The target is a glycosyl transferase family 3 domain-containing protein, possibly a single domain of it: MFAVRSGVDYEDALVHLSTLLKGAFATNLKALELAKGTCRDLLLSNDHGLDSAKAVVEALLDGVERQQLAGRKMVPGI

The starting design is an 89-residue minibinder: MEEEFRKISRRARNQIAALKQGLENPDDLLDAIDENEEDLAIMADSLEEVAEELGSDTLAKLSKILRRFSKSYRKIRKEVKKKIKEERN

Folding the sequences together gives this model.
Amino acid sequence: MFAVRSGVDYEDALVHLSTLLKGAFATNLKALELAKGTCRDLLLSNDHGLDSAKAVVEALLDGVERQQLAGRKMVPGI
Amino acid sequence: MEEEFRKISRRARNQIAALKQGLENPDDLLDAIDENEEDLAIMADSLEEVAEELGSDTLAKLSKILRRFSKSYRKIRKEVKKKIKEERN
Repeated sequence: MFAVRSGVDYEDALVHLSTLLKGAFATNLKALELAKGTCRDLLLSNDHGLDSAKAVVEALLDGVERQQLAGRKMVPGI
Repeated sequence: MEEEFRKISRRARNQIAALKQGLENPDDLLDAIDENEEDLAIMADSLEEVAEELGSDTLAKLSKILRRFSKSYRKIRKEVKKKIKEERN
């Protein structure tokens, strides 16, 4: 169960991060249209790293969803 | 801090919409790169704090990944700016 002790809703933070990563992917793709040499190498490296970050975020969101489902299946104690 | 995350998401959604409509002005690309550099650093700082509070190695790794991207965007911004300047001259 993820706590909101930091003043941050953990699930909401992950959703916002997912959106940020989508924007970064789109920006990367457009920058590649202009890029040559070293800049292109950096953008291609970023593209791979963004895939890794997206996979981590998706795994964390899947873990949160699984905990929420467990909480729903955990019928409140009567 | 939650409001700051909402602003980051809003900027990212606006970037995606603008880029889909056909980004015609190279300066708009520079603005998007600059926003991503800053927003990635803000998110990395926030995740580092949460990782310490939760004792989460996964969040700590994610924070480091985001900080690396922010630094990479700083370099990319300089190179894209040079390319745009060369195209205008």

The site is mostly helical. Its nonpolar surface includes target L17, L20, A24, L42 and L50, interspersed with polar H16, T27 and N46, and all three binder helices contribute contacts. Nothing was measured: structures and effects on binding are all model predictions. Each variant is compared with the parent, the best design up to that point, and mutations are always in the binder.

The first variant is F5S/Y73T. In helix 1, F5 rests against target A13 and H16, while Y73 in helix 3 contacts target A24 and hydrogen-bonds to its backbone. On a quick computational pass, the pair seems to hurt binding and is dropped. The model cannot place this binder reliably, so its contacts are unknown. Losing two aromatic rings plausibly weakens packing, but this variant cannot separate their effects.

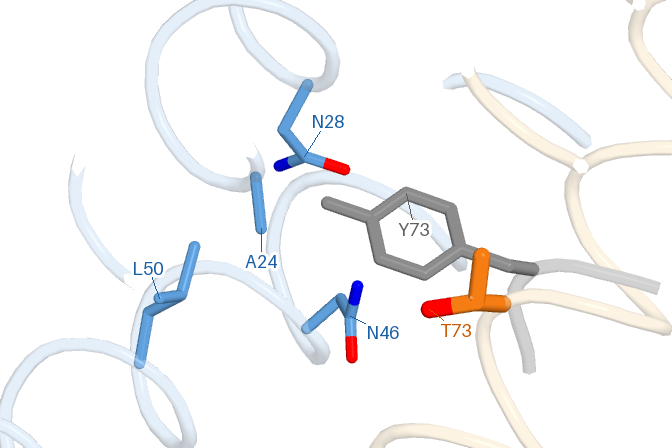
Y73T near target A24, N28, N46 and L50, with the old side chain gray, the new one orange and target residues blue. Throughout, dashed lines are the polar contacts of just the one model drawn; the text follows the consensus of the predictions, so the two can differ.

F5T changes only the residue that lies against target A13 and H16. Per the model, it probably impairs recognition of the target, and the parent stands. Again no dependable bound arrangement emerges, suggesting that a small polar side chain cannot replace the ring as an anchor for helix 1.

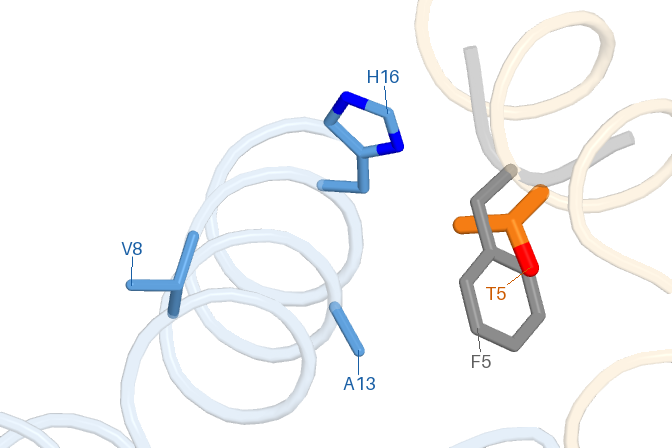
F5T beside target V8, A13 and H16.

E53D shortens a helix 2 glutamate that grazes target S6. Computed against the parent, the outcome is flat for binding, and the mutation is not kept. The aspartate forms a salt bridge with target R5, which may gain little because water competes for both charges.

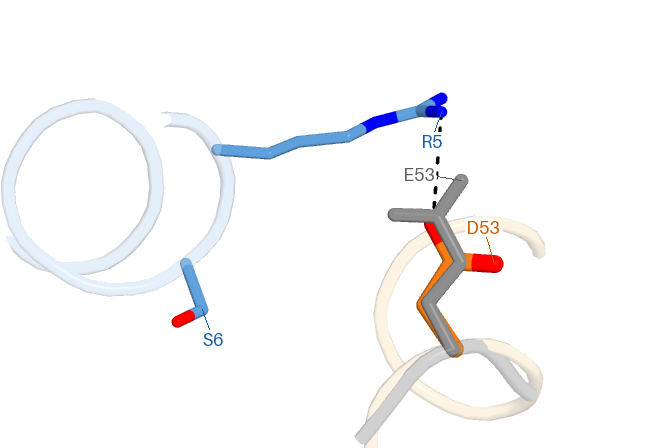
E53D with target R5 and S6.

S46Y replaces a helix 2 serine that has no consistent target contact. In terms of predicted binding, it makes the binder far superior to the parent and is carried forward. The tyrosine lies against target Y10 and A13, probably burying surface that serine could not reach. Elsewhere, binder A32 meets target T27 and binder E2 is no longer near the like-charged target D9, although binder S9 and Y73 lose some packing.

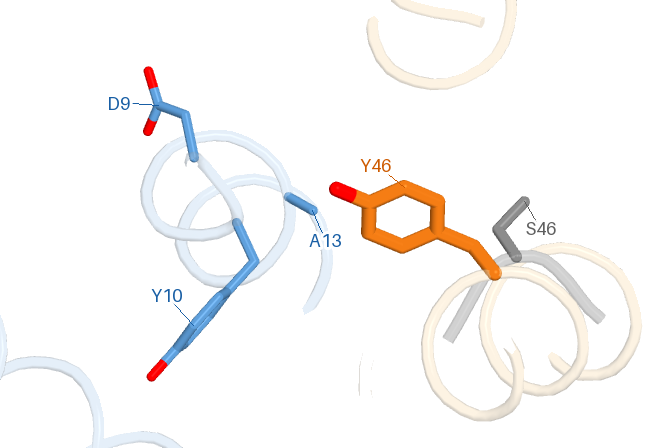
S46Y next to target D9, Y10 and A13.

E24S alters a loop residue that makes no lasting contact with the target. The calculation suggests unchanged binding, so the S46Y parent remains. The serine only brushes target K30 and is probably too peripheral to matter, despite added contacts from binder V50 to target V8 and binder Y73 to target A24.

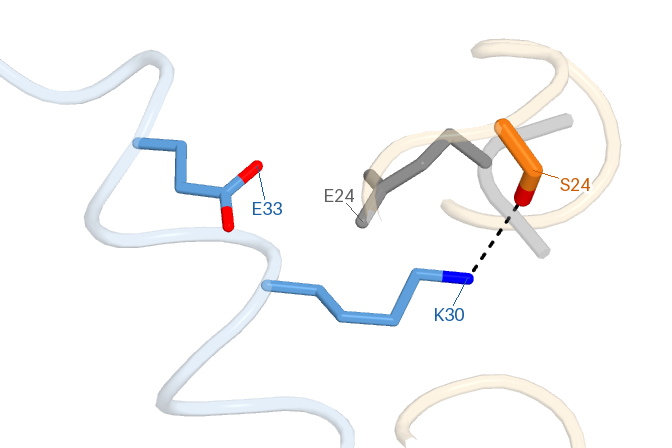
E24S near target K30 and E33.

L54V trims a helix 2 leucine that touches target Y10. In silico, it should not alter affinity, and it is set aside. The valine no longer reaches the target consistently, and binder A32 loses target T27, so both contacts appear dispensable in this background.

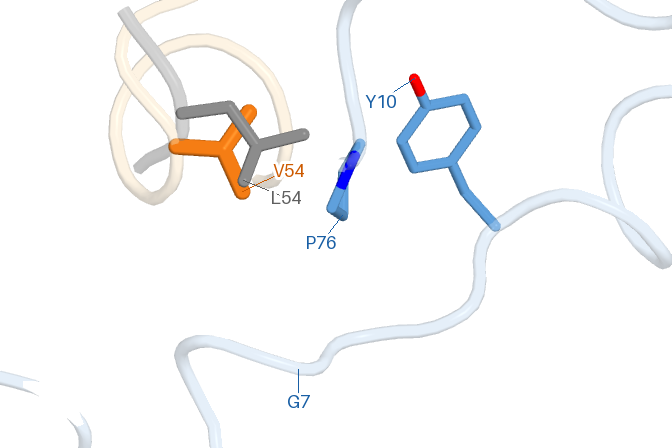
L54V with target G7, Y10 and P76.

L40V/K75H changes a helix 2 leucine resting on target L20 and a helix 3 lysine skimming target L42. At first pass the pair seems binding-neutral in the model, and it is not retained. V40 still reaches target L20, whereas H75 has no stable partner. Binder L23 and F69 gain contacts as binder Y73 loses a hydrogen bond to target N28, and these small shifts may cancel.

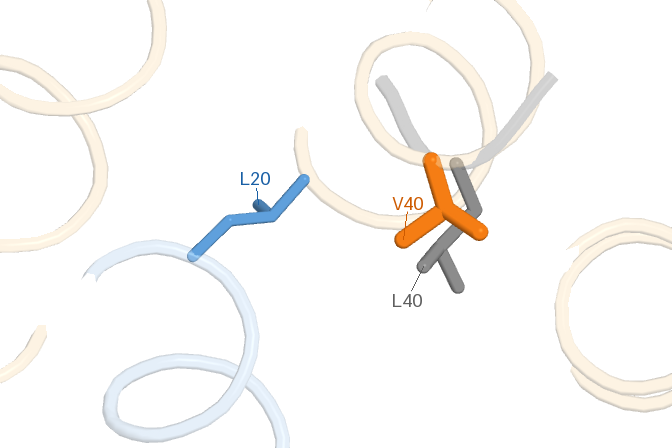
L40V beside target L20.

I16Q/A32F replaces a helix 1 isoleucine lying over target K22 and G23 and a helix 2 alanine touching target T27. Per the model, the pair probably enhances recognition of the target, and this variant becomes the parent. Q16 keeps both neighbours, while F32 only grazes target T27. Binder L19, L23 and Y73 gain contacts with target T27, K30 and N28, respectively, though packing on target G23 by Q15 and on target L29 by L19 is lost. The benefit may come from a subtle reseating of the helices and cannot be assigned to either mutation alone.

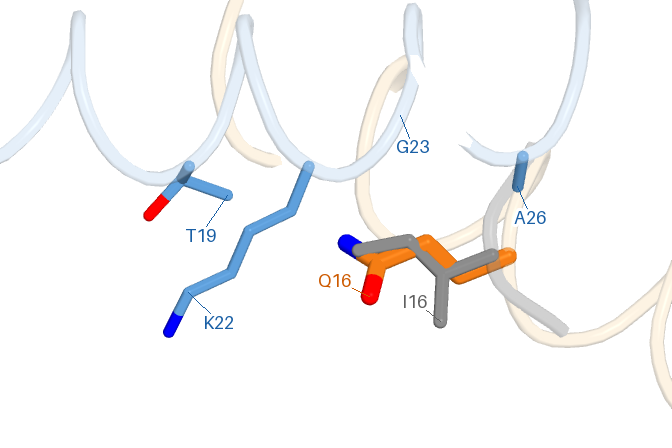
I16Q among target T19, K22, G23 and A26.

L19Y/L23F puts aromatic rings in place of two leucines: L19 contacts target A26, T27 and K30, and L23, in the following loop, also contacts K30. The computed outcome is level with the parent, which is kept. Y19 exchanges target T27 for target L29, and F23 stays on K30. The larger side chains appear to redistribute packing without improving it.

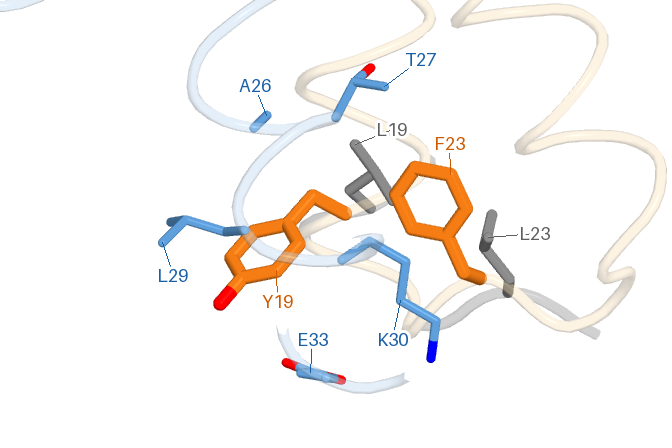
L19Y/L23F with target A26, T27, L29, K30 and E33.

L66I/I76W changes two helix 3 residues, L66 against target L17 and I76 against target L42 and L43. For binding the target, the pair is predicted to leave the binder far inferior to the parent, and it is discarded. I66 retains its partner and W76 adds target C39, but binder A12 and Y73 lose packing on target L20 and N28. Bulky tryptophan may wedge the surfaces apart, although β-branching at position 66 could also contribute.

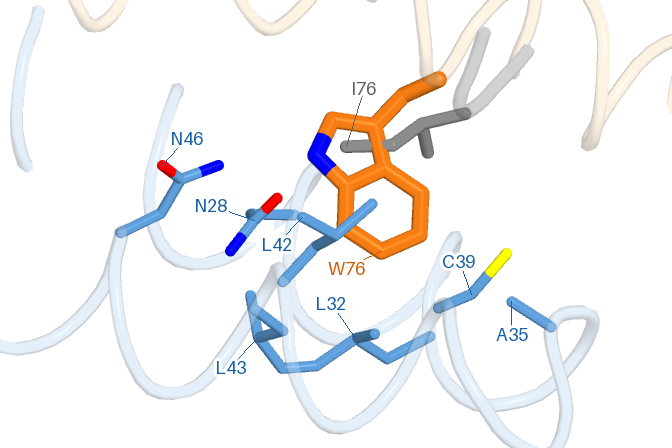
I76W among target residues including C39, L42, L43 and N46.

R13V removes a helix 1 charge in marginal contact with target T19. Modelling suggests unchanged binding, and the mutation is left out. Valine touches T19 just as lightly, consistent with a position that contributes little to the interface.

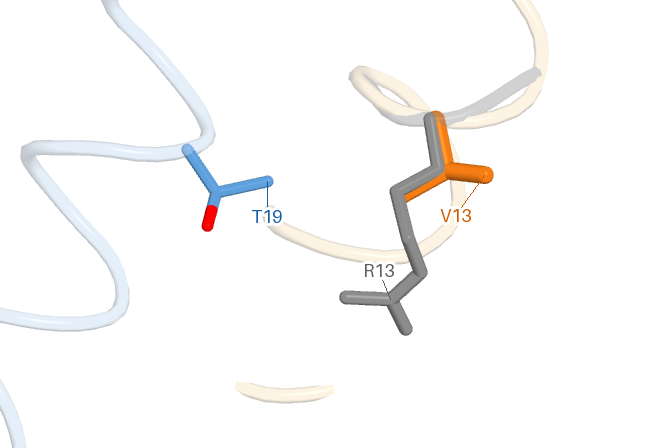
R13V near target T19.

L40F/I76L enlarges the residue on target L20 and reshapes the one on target L42 and L43. In silico, the pair should lower affinity, so the parent is unchanged. F40 extends to target L21 and A24, and L76 keeps both partners. The contacts do not explain the loss, though crowding at position 40 or a poorer fit at position 76 is possible.

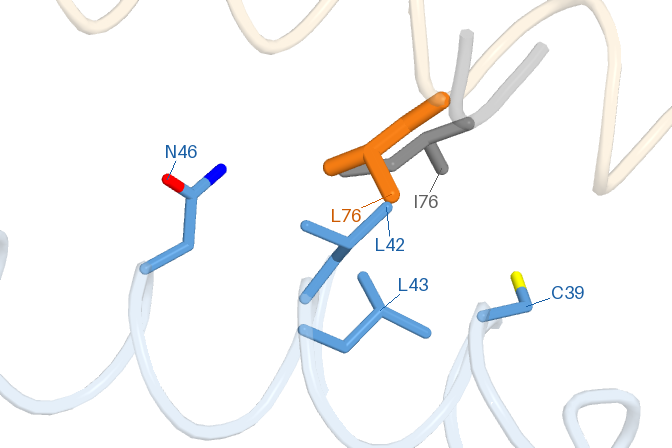
I76L with target C39, L42, L43 and N46.

F69L replaces a helix 3 ring lying across target N46, G49 and L50. On a quick computed comparison it seems to help binding, and it joins the parent. Leucine keeps the same partners, while binder I65 gains target A53 and binder Y73 regains its packing and backbone hydrogen bond at target A24. Some packing on target N28 and L42 is lost. The smaller side chain probably lets helix 3 settle more comfortably over the shallow surface at G49.

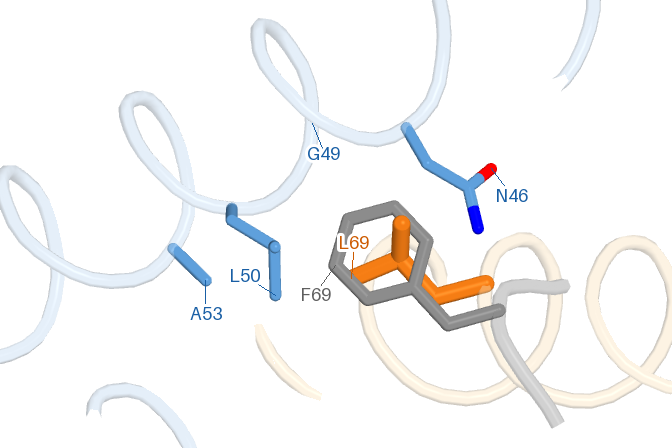
F69L against target N46, G49, L50 and A53.

Q15N/L47Y shortens a helix 1 glutamine hydrogen-bonded to target T27 and enlarges a helix 2 leucine that just reaches target L17. Per the model, recognition is probably left intact, and neither mutation is adopted. N15 loses contact, whereas Y47 packs against target Y10, L14 and L17 and hydrogen-bonds to the backbone of Y10 and L14. A gain at one position may offset a loss at the other.

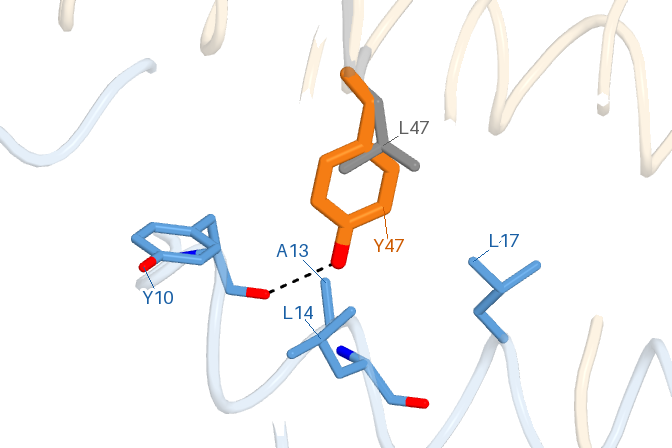
L47Y among target Y10, A13, L14 and L17.

I33V/Y73F trims a helix 2 residue that brushes target T27 and removes the hydroxyl linking binder Y73 to target N28 and the A24 backbone. Computed against the parent, binding is flat, and the pair is not kept. F73 still rests on target A24, and the hydrogen bond to target T27 passes from binder Q15 to N36. The hydroxyl appears dispensable here, perhaps because its bonds barely repay the cost of shedding water.

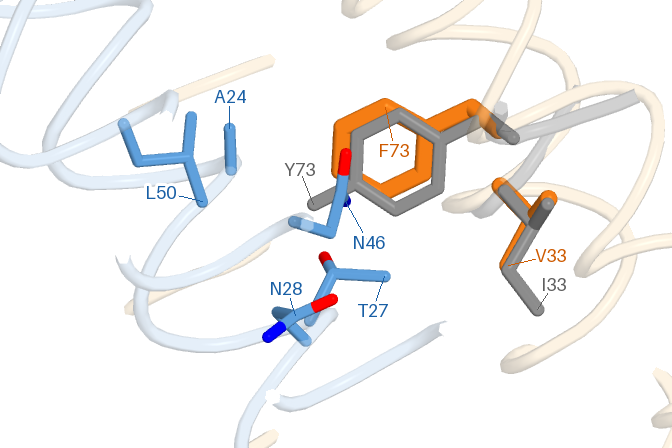
I33V/Y73F with target A24, T27, N28, N46 and L50.

I33M places a longer, flexible side chain at that same light contact with target T27. In terms of modelled binding, the variant is on par with the parent and does not replace it. Methionine merely skims target T27 and A31, probably burying too little surface to matter.

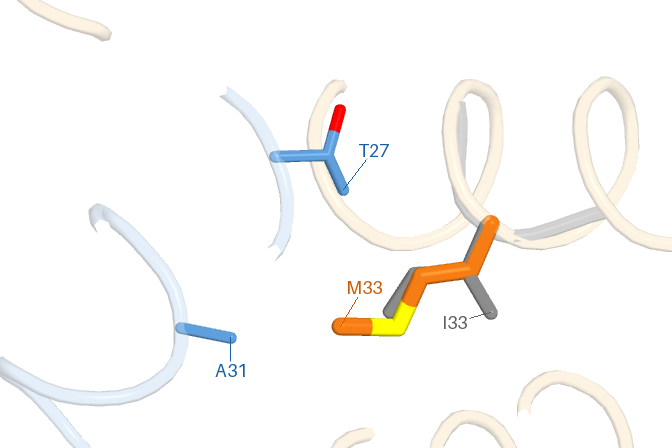
I33M near target T27 and A31.

L62E introduces a charge where a helix 3 leucine meets target L17, A53, V56 and V57. The prediction suggests unchanged binding, and leucine is retained. Glutamate keeps all of these partners except V57, and binder N36 gains a hydrogen bond to target T27. The glutamate's methylenes may preserve enough packing while its carboxylate remains solvated.

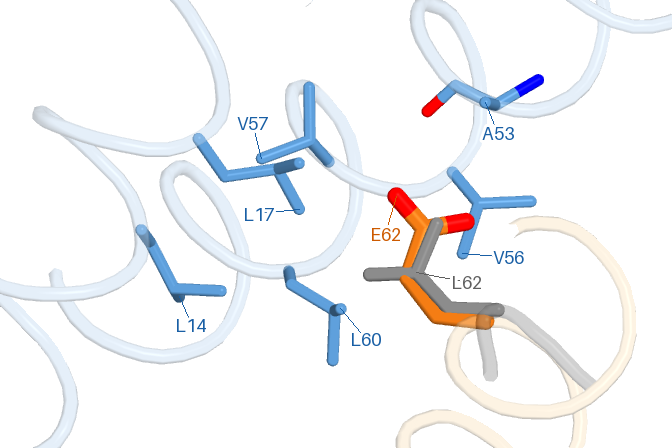
L62E among target L14, L17, A53, V56, V57 and L60.

L59F enlarges a helix 3 residue in contact with target Y10 and L60. In silico, affinity should not change, and the parent stands. The ring keeps both partners and adds target L14, so leucine may already supply the useful packing here.

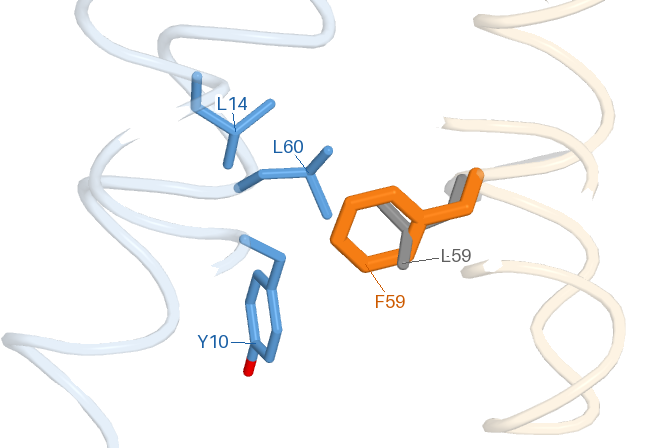
L59F with target Y10, L14 and L60.

V80L/K83Q alters two lightly engaged residues near the end of helix 3, V80 by target A31 and C39, and K83 by target L34 and K36. A quick pass through the model indicates that the pair helps binding, and both mutations are kept. L80 packs against target C39, while Q83 contacts target A35 and K36 and hydrogen-bonds to the backbone of L34 and K36. Farther away, binder V50 and E53 gain target V8, Y46 loses target Y10, and Y73 loses its bond to target A24. Fuller packing, new hydrogen bonds and removal of a positive charge near K36 could all contribute.

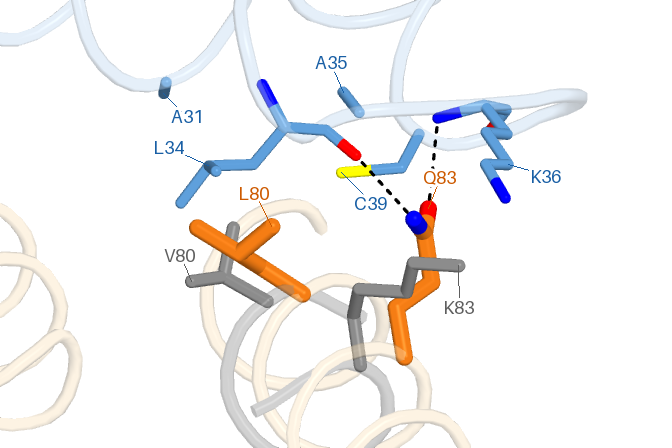
V80L/K83Q beside target A31, L34, A35, K36 and C39.

The best design overall carries I16Q/A32F/S46Y/F69L/V80L/K83Q, has a confidently modelled interface and is predicted to bind far better than the start: MEEEFRKISRRARNQQAALKQGLENPDDLLDFIDENEEDLAIMADYLEEVAEELGSDTLAKLSKILRRLSKSYRKIRKELKKQIKEERN

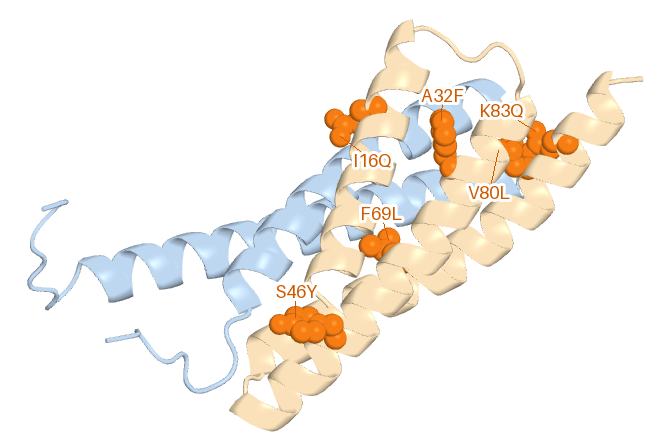
The final complex, with the target pale blue, the binder pale orange and side chains that differ from the start as orange spheres.

For this target, the predictions favor a mostly nonpolar three-helix face with side chains sized to the local surface. The clearest preferences, each isolated by a single mutation, are tyrosine over serine at binder position 46 beside target A13, phenylalanine over threonine at position 5 against target A13 and H16, and leucine over phenylalanine at position 69 above target G49. Binder L40, M43, L66 and I76 complete the packing on target L17, L20, L42 and L43. Binder Q16 with F32, and L80 with Q83, are favored as pairs, the latter offering an aliphatic contact to target C39 and a neutral hydrogen-bonding group to the backbone around target K36.

The predictions argue against a small polar residue at position 5 and against L66I/I76W and L40F/I76L, which makes isoleucine the cautious choice at position 76, although it was never changed alone. Binder positions 13, 24, 33, 53, 54, 59 and 62 tolerate the mutations tried without benefit. Extra bulk or extra contacts alone do not reliably improve predicted binding; the largest gain comes where a small side chain had left nearby target surface unreached.